Binder design against a DUF3105 domain-containing protein from a Chloroflexota bacterium

A tryptophan in a loop near the target's N terminus is the most distinctive residue of this site. The starting binder, a helical miniprotein of 67 residues, surrounds it with side chains from its second and third helices, while its first helix lies against a separate patch that includes two phenylalanines and the target's C terminus. Nothing here is measured in a lab: every structure and every outcome is a computed prediction.

Target sequence: MRILRRNSPWIAALALILLAAACGGGDKELDLSDYAYPVEKIDEIDDRNHFPTGQTYDAYNSDPPTSGPHADTFAPAGVSELAVAREVAVHNMEHAGVVVWYNCQAEPALDADACTTLRNQLSQVVLQEVAGGNEVLMTPYSLMETRIALTAWGYLDTFEEFDDARVRDFINTFECNFDPEGFC

Starting binder sequence: KEKSRFAYMMLYILQEAGFSDEEQMIVFRRFKSVIENHGLSPEEAYEEFLELYAENDKEELIEVAEQ

Predicted starting complex, target first:
């Protein structure tokens, strides 16, 4: 109840000598044998500098991007109905997240009913994974050439037809794979 | 999974309150420390963050996180 929060470890004390190395941080070792689908390793852009949100970066080496300089804000996990800027989504991936991108207008363009079906299918997976504790952002992306893309820092998987297992397995394989600040 | 989930929720609150990326990372490092070095669960660390956030302005919260 009350107060004991004044004794909280947030507030005080430094007493610790023995905890060795809680050295979180850094990438876990990725085991691609856990992911049964094609995936592209994209060379990491070794610049993680931030710039004000609203500015663009023109030198990403994939589309959607998977690494590089990015906006100084990130988007909340979950389903975004408005397009999240690519530069914002790269920030989500720097924080160990996965991004699910879709484009109903990729050729052949989906009609409105098919687009609603695709969005519902993807949203159901994404919301279940977020509820299970995975950091996933879903966003439309109208410039993308493919219907669906899955990204994490340095990895890209693109395909045309909704595949529930593929989306779930990407999220569970790649979320927390790149984790330089020790979020996971 | 719970550490990252609660960290993300905390960082989003701080972002919307106008904390810079560096200020967010100061608070996150303390969040991580209370979990790793002081035995709180991620949920407990987050609940205490919410109490501190509600009771303190930005500079007070940063000062607590840095000590």
């Amino acid at each position: 109840m009350r107060i004991l929060r004044r004794n909280s470890p947030w507030i005080a004390a430094l007493a610790l000598i023995l905890l060795a190395a809680a050295c979180g941080g850094g990438d876990k070792e990725l085991d691609l044998s856990d992911y049964a689908y094609p995936v592209e390793k994209i060379d990491e852009i070794d610049d993680r500098n931030h710039f004000p949100t609203g500015q663009t970066y023109d030198a990403y080496n994939s589309d959607p991007p998977t690494s590089g300089p990015h906006a100084d804000t990130f988007a909340p996990a979950g389903v975004s109905e408005l397009a999240v800027a690519r530069e914002v989504a790269v920030h989500n991936m720097e924080h160990a997240g996965v991004v699910v991108w879709y484009n109903c207008q990729a050729e052949p363009a989906l009609d409105a009913d098919a687009c609603t079906t695709l969005r519902n299918q993807l949203s159901q997976v994404v919301l279940q994974e977020v509820a299970g504790g995975n950091e996933v952002l879903m966003t439309p992306y109208s410039l993308m050439e493919t219907r669906i893309a899955l990204t994490a820092w340095g990895y890209l998987d693109t395909f045309e037809e909704f595949d529930d297992a593929r989306v779930r397995d990407f999220i569970n394989t790649f979320e927390c794979n790149f984790d330089p600040e020790g979020f996971c | 999974k719970e550490k990252s989930r609660f960290a993300y929720m905390m960082l989003y609150i701080l972002q919307e309150a106008g904390f810079s990326d560096e200020e967010q990372m100061i608070v996150f490092r303390r969040f991580k420390s209370v979990i790793e070095n002081h035995g709180l669960s991620p949920e407990e660390a987050y609940e205490e963050f919410l109490e501190l956030y509600a009771e303190n302005d930005k500079e007070e919260l940063i000062e607590v996180a840095e000590q």

Round 1. Predicted binding strength for the Val27Glu variant is far lower than for the starting design. Val27, in the binder's second helix, rests against the target's Trp10. Glutamate makes a hydrogen bond to that tryptophan instead, and the binder's Glu48 loses its bond to the target's Ser8. The likely reading is that one hydrogen bond cannot repay the cost of putting a charge where a nonpolar side chain covers the ring. The swap is dropped.

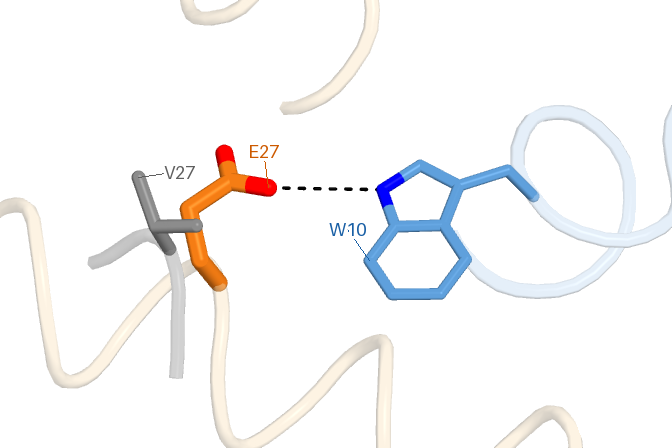
Val27Glu beside the target's Trp10, with the old side chain in gray, the new one in orange and target residues in blue. Dashes in these pictures mark polar contacts in a single prediction; the discussion ignores those that don't recur across predictions.

Round 2. Here Ser4Arg, His38Asn and Val64Ala are examined together, and they diminish predicted binding. In the first helix, Ser4 touches the target's Cys184 and shares a backbone hydrogen bond with Phe183. Arginine gives up that bond but reaches further, to Gly133, Asn134 and Cys176, and forms a salt bridge with Glu175. Asn38 and Ala64 lose their predecessors' contacts with the target's Pro9 and Ile11. The pose shifts, taking the binder's Val27 and Arg30 off Trp10. These losses may outweigh the arginine's gains, though no single swap can be blamed, and none is kept.

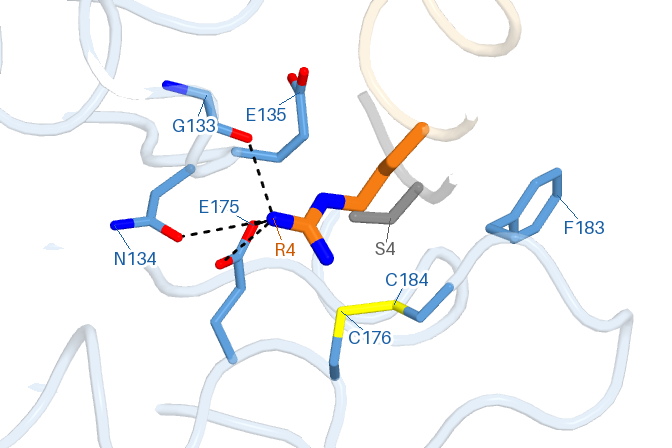
Ser4Arg with target residues including Gly133, Asn134, Glu175, Phe183 and Cys184.

Round 3. Once Tyr8Trp, Val34Leu and Glu51Asp are introduced, the modelled interaction persists at about the same strength. The binder's Tyr8 lies against the target's Phe74 and Glu135 and hydrogen bonds to Asn92. The larger tryptophan leaves Phe74, spreads over Ala77, His95 and Gly97, and bonds to the His95 backbone. Leu34 no longer holds the target's Pro9 and Trp10, and the shorter Asp51 loses a salt bridge to the target's Arg5. The pose moves, and three more binder residues leave Trp10. Gains and losses may cancel, and the starting design stays.

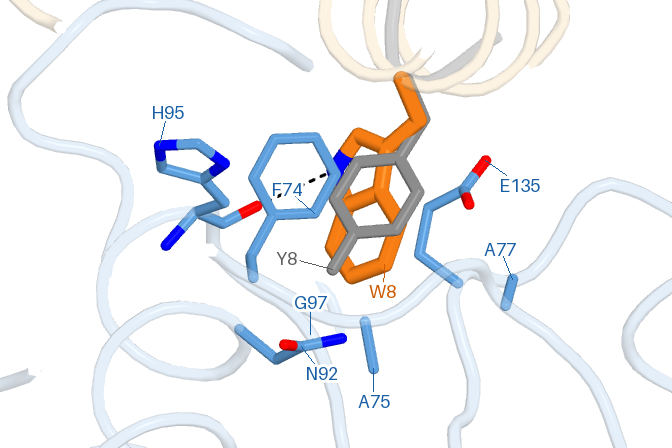
Tyr8Trp with target residues including Phe74, Ala77, Asn92, His95 and Glu135.

Round 4. The prediction for Lys3Leu with Gln15Glu is severely impaired binding. Both positions are in the first helix, where Lys3 bonds to the backbone of the target's Gly182 and Cys184, and Gln15 lies against Thr73 and Phe74 and bonds to the Phe74 backbone. The variant cannot be placed reliably, so there are no new contacts to read. Leucine and charged glutamate both lack a side-chain hydrogen bond donor, which could matter at either position. Both swaps are discarded.

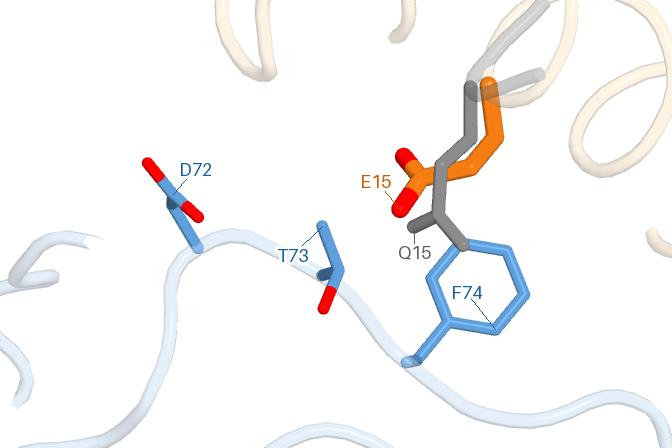
Gln15Glu with the target's Asp72, Thr73 and Phe74.

Round 5. Predicted binding with Lys1Gly improves. At the binder's N terminus, lysine touches the target's Gly133 and Asn134, hydrogen bonds to Asn134 and forms a salt bridge with Glu175. Glycine replaces all of this with a backbone-to-backbone hydrogen bond to Gly133. Exposed salt bridges are often worth little, and a residue with no side chain may let the chain end settle closer to this target loop. This variant becomes the best design so far.

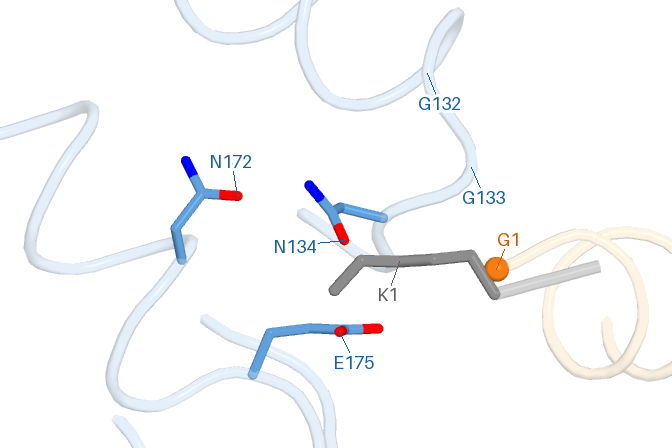
Lys1Gly with target residues including Gly133, Asn134 and Glu175.

Round 6. Computed binding strength for the variant with Lys3Leu, Asp21Glu and Arg30Lys is lower than for the best design so far. Leu3 loses the lysine's bond to the target's Gly182 backbone and only grazes Phe183 and Cys184. In the second helix, Glu21 still touches the target's His50 but lacks the aspartate's hydrogen bond to it. Lys30 stays against Trp10 without the arginine's bonds to the Pro9 and Trp10 backbone. Each swap thus removes hydrogen bonding, and a new bond from the binder's Lys32 to Gly182 apparently does not compensate. The set is dropped.

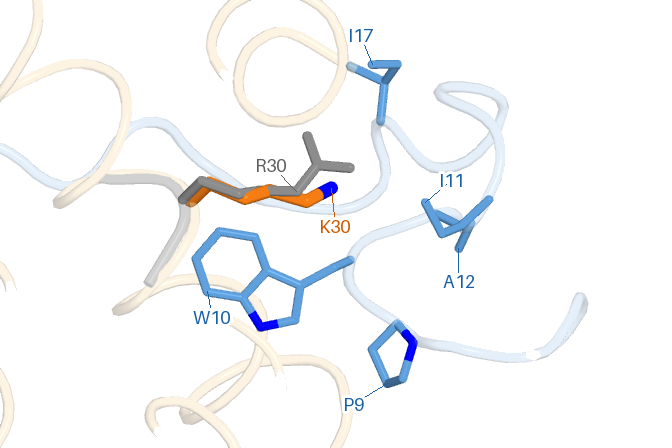
Arg30Lys with target residues including Pro9, Trp10 and Ile11.

Round 7. Here Arg30Lys is examined alone, and predicted binding is essentially unaffected. Lysine again lies against the target's Trp10 and gives up both backbone bonds, while the binder's Lys3 and Tyr8 pick up contacts with Phe183 and Asn92. The arginine's bonds appear dispensable, which points to Lys3Leu, Asp21Glu or the combination as the trouble in round 6. Arginine stays for now.

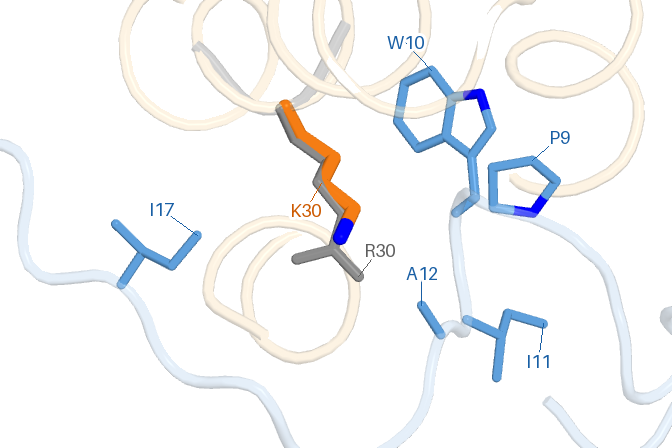
Arg30Lys as a single swap, with target residues including Pro9 and Trp10.

Round 8. Once Arg5Tyr is introduced, the modelled interaction weakens. The binder's Arg5, in the first helix, touches the target's Gly133, whereas Tyr5 makes a hydrogen bond to Glu135 through its own backbone. Elsewhere the binder's Lys3 gains contact with Phe183, but Tyr8 loses it and Arg30 loses its backbone bonds. Round 7 tolerates that last loss, so the contacts do not clearly explain the decline. Arg5 is retained.

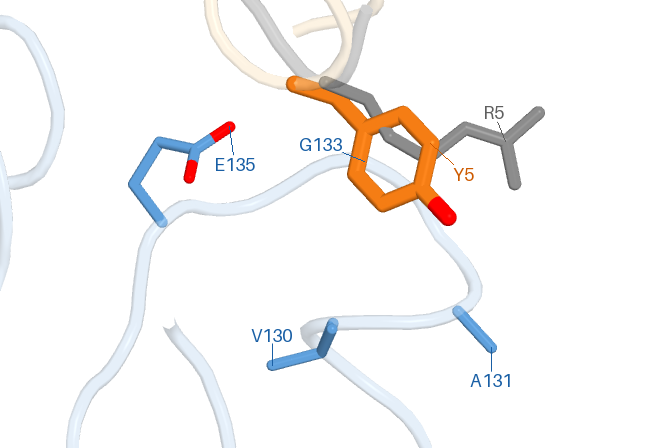
Arg5Tyr with the target's Val130, Ala131, Gly133 and Glu135.

Round 9. The prediction for Asp21His is largely unaltered binding. Histidine keeps contact with the target's His50 but loses the aspartate's hydrogen bond, while the binder's Tyr8 trades contact with Phe183 for a bond to the Asn92 backbone. Neither the charge nor the His50 bond looks essential, which casts more suspicion on Lys3Leu in round 6 without proving the case. The swap is not carried forward.

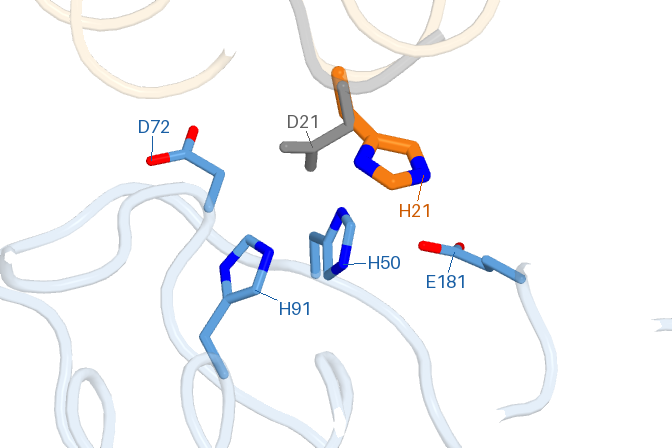
Asp21His with the target's His50, Asp72, His91 and Glu181.

Round 10. Predicted binding with Ser4His, Ile13Thr and Gln24Arg improves. His4 keeps the serine's backbone bond to the target's Phe183, adds hydrogen bonds to Glu175 and the His95 backbone, and fits among Ala96, Glu135, Cys176 and Cys184. A compact polar ring seems suited to this recess, filling it while preserving the backbone bond that arginine loses in round 2. In the second helix, Gln24 only brushes the target's Phe74, whereas Arg24 reaches the Asp72 backbone. Position 13 has no lasting target contact before or after. Positions 4 and 24 are the plausible contributors, but neither is isolated, and all three swaps enter the best design so far.

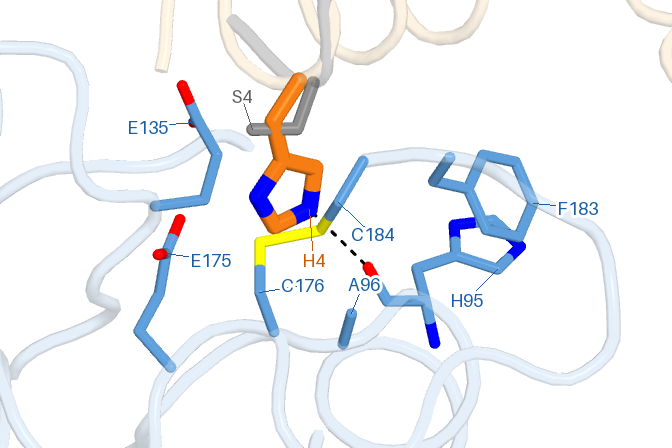
Ser4His, with the old binder laid onto the new pose, among target residues including His95, Glu135, Glu175 and Phe183.

Round 11. Predicted binding strength for the Tyr8Leu and Arg30Lys variant is higher than for the best design so far. Leu8 gives up the tyrosine's contact with the target's Ala77 and its bond to the Asn92 backbone, keeps Phe74, His95 and Glu135, and adds Phe183. A branched nonpolar side chain may sit better between the two phenylalanines. Arg30 has by now lost steady contact with the target, and Lys30 returns to Trp10, while the binder's Glu55 reaches the target's Arg2. The neutral round 7 hints that leucine matters more, but that test uses an earlier design. Both swaps are kept.

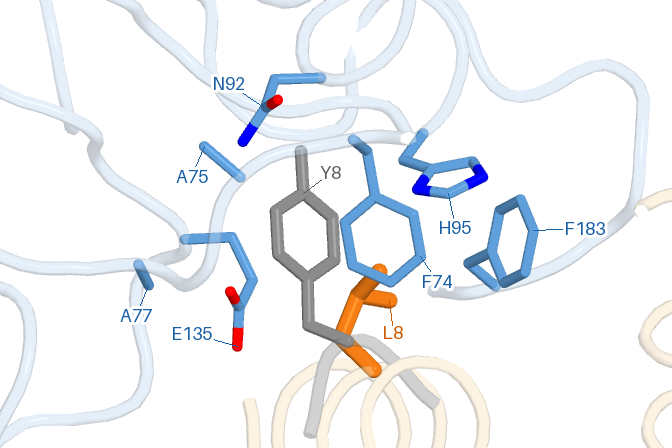
Tyr8Leu with target residues including Phe74, Asn92, His95, Glu135 and Phe183.

Round 12. Here Leu40Val, Glu55Asp and Gln67Arg are examined, and they leave computed binding about where it is. In a binder loop, the shorter Val40 loosens the contact with the target's Pro9. Asp55, in the third helix, adds a salt bridge to the existing contact with the target's Arg2, and the binder's last residue only skims Ile11 in either form. These peripheral changes may be small or may offset one another. None is adopted.

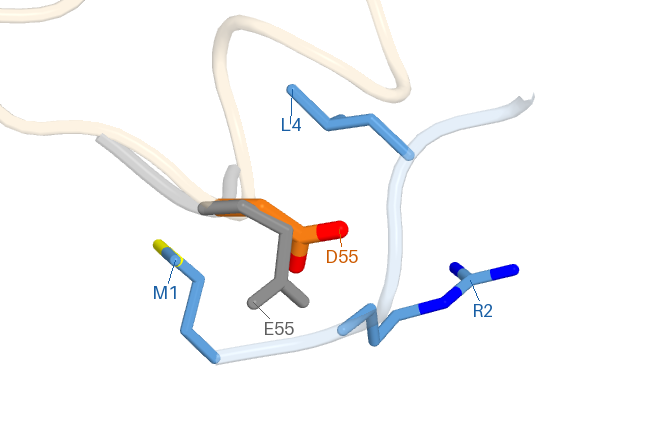
Glu55Asp with the target's Met1, Arg2 and Leu4.

Round 13. Once Phe49Ile is introduced, the modelled interaction persists much as before. Phe49, in the third helix, lies against the target's Trp10, while isoleucine touches the target's Leu4 instead. The binder's Val27 and Lys30 also leave Trp10, and Asp21 loses a bond to His91. The contacts do not explain why this costs so little, though as in round 3, thinner coverage of the tryptophan seems tolerable. Phe49 remains.

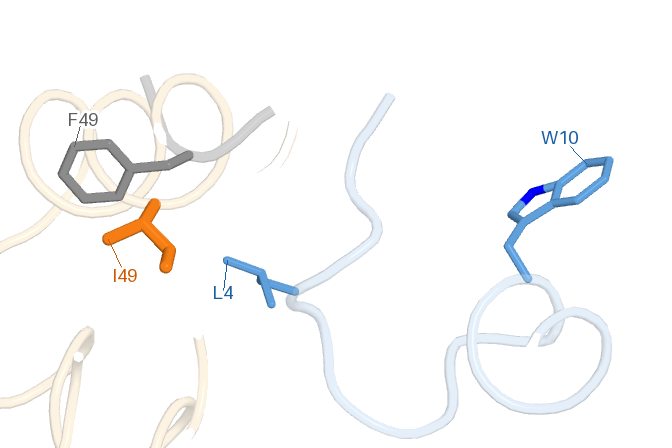
Phe49Ile with the target's Leu4 and Trp10.

Round 14. The prediction for Arg29Lys with Ala45Val is little change in binding. Position 29 makes no steady target contact either way. Val45, in the third helix, keeps the alanine's backbone bond to the target's Trp10 and adds a side-chain contact. The binder's Met10 also meets that tryptophan and Glu48 meets Pro9, but Val34 leaves the ring and Asp21 loses its His91 bond. The contacts seem mostly reshuffled, and neither swap is kept.

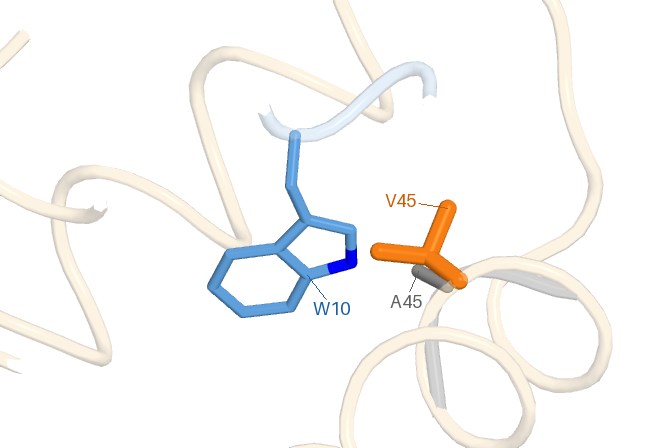
Ala45Val with the target's Trp10.

Round 15. Predicted binding with His4Ala and Leu8Tyr worsens. Ala4 keeps the backbone bond to the target's Phe183 and touches Glu135, but gives up the histidine's other contacts, including its bonds to His95 and Glu175. Tyr8 retains the leucine's neighbours and adds bonds to the Asn92 and His95 backbone, while the binder's Glu55 leaves the target's Arg2. The result agrees with rounds 10 and 11 in favoring the His4 and Leu8 pair, without separating their effects. Both swaps are dropped.

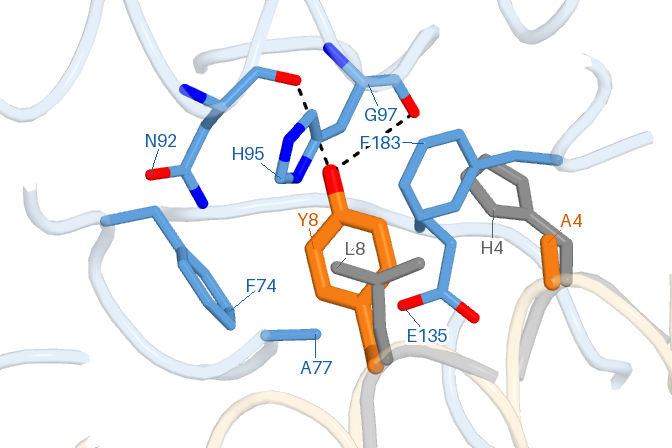
His4Ala and Leu8Tyr with target residues including Phe74, Asn92, His95, Glu135 and Phe183.

The best design overall comes from round 11 and carries Lys1Gly, Ser4His, Tyr8Leu, Ile13Thr, Gln24Arg and Arg30Lys. It is predicted to bind far better than the starting design, with a confidently modelled interface.

Final binder sequence: GEKHRFALMMLYTLQEAGFSDEERMIVFRKFKSVIENHGLSPEEAYEEFLELYAENDKEELIEVAEQ

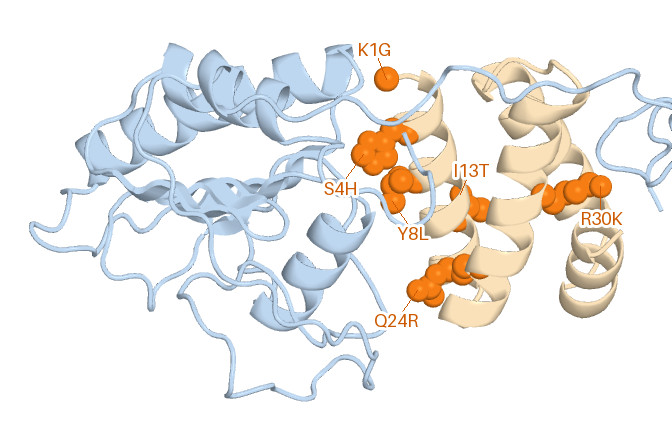
The whole final complex, with the target in pale blue, the binder in pale orange and side chains that differ from the start as orange spheres.

The predictions favor a binder whose first helix fits closely between the target's Phe74 and its C terminus. They prefer glycine at binder position 1, the only gain traced to a single swap, and support a compact hydrogen-bonding ring such as histidine at 4 together with leucine at 8. The binder's Leu11, Tyr12, Met25 and Phe28 supply further nonpolar contact with Phe74 and Phe183, though they are untested. Hydrogen bond donors at 3, 15 and 24 reach the target's backbone and look worth keeping, as does arginine rather than tyrosine at 5.

Around the target's Trp10, the predictions favor a largely nonpolar lining from binder positions 27, 31, 34, 49 and 52, with some latitude at 30, 34, 45 and 49. The clearest things to avoid are glutamate at 27 and the pairing of leucine at 3 with glutamate at 15. An added salt bridge or hydrogen bond is not by itself a sign of better predicted binding at this site.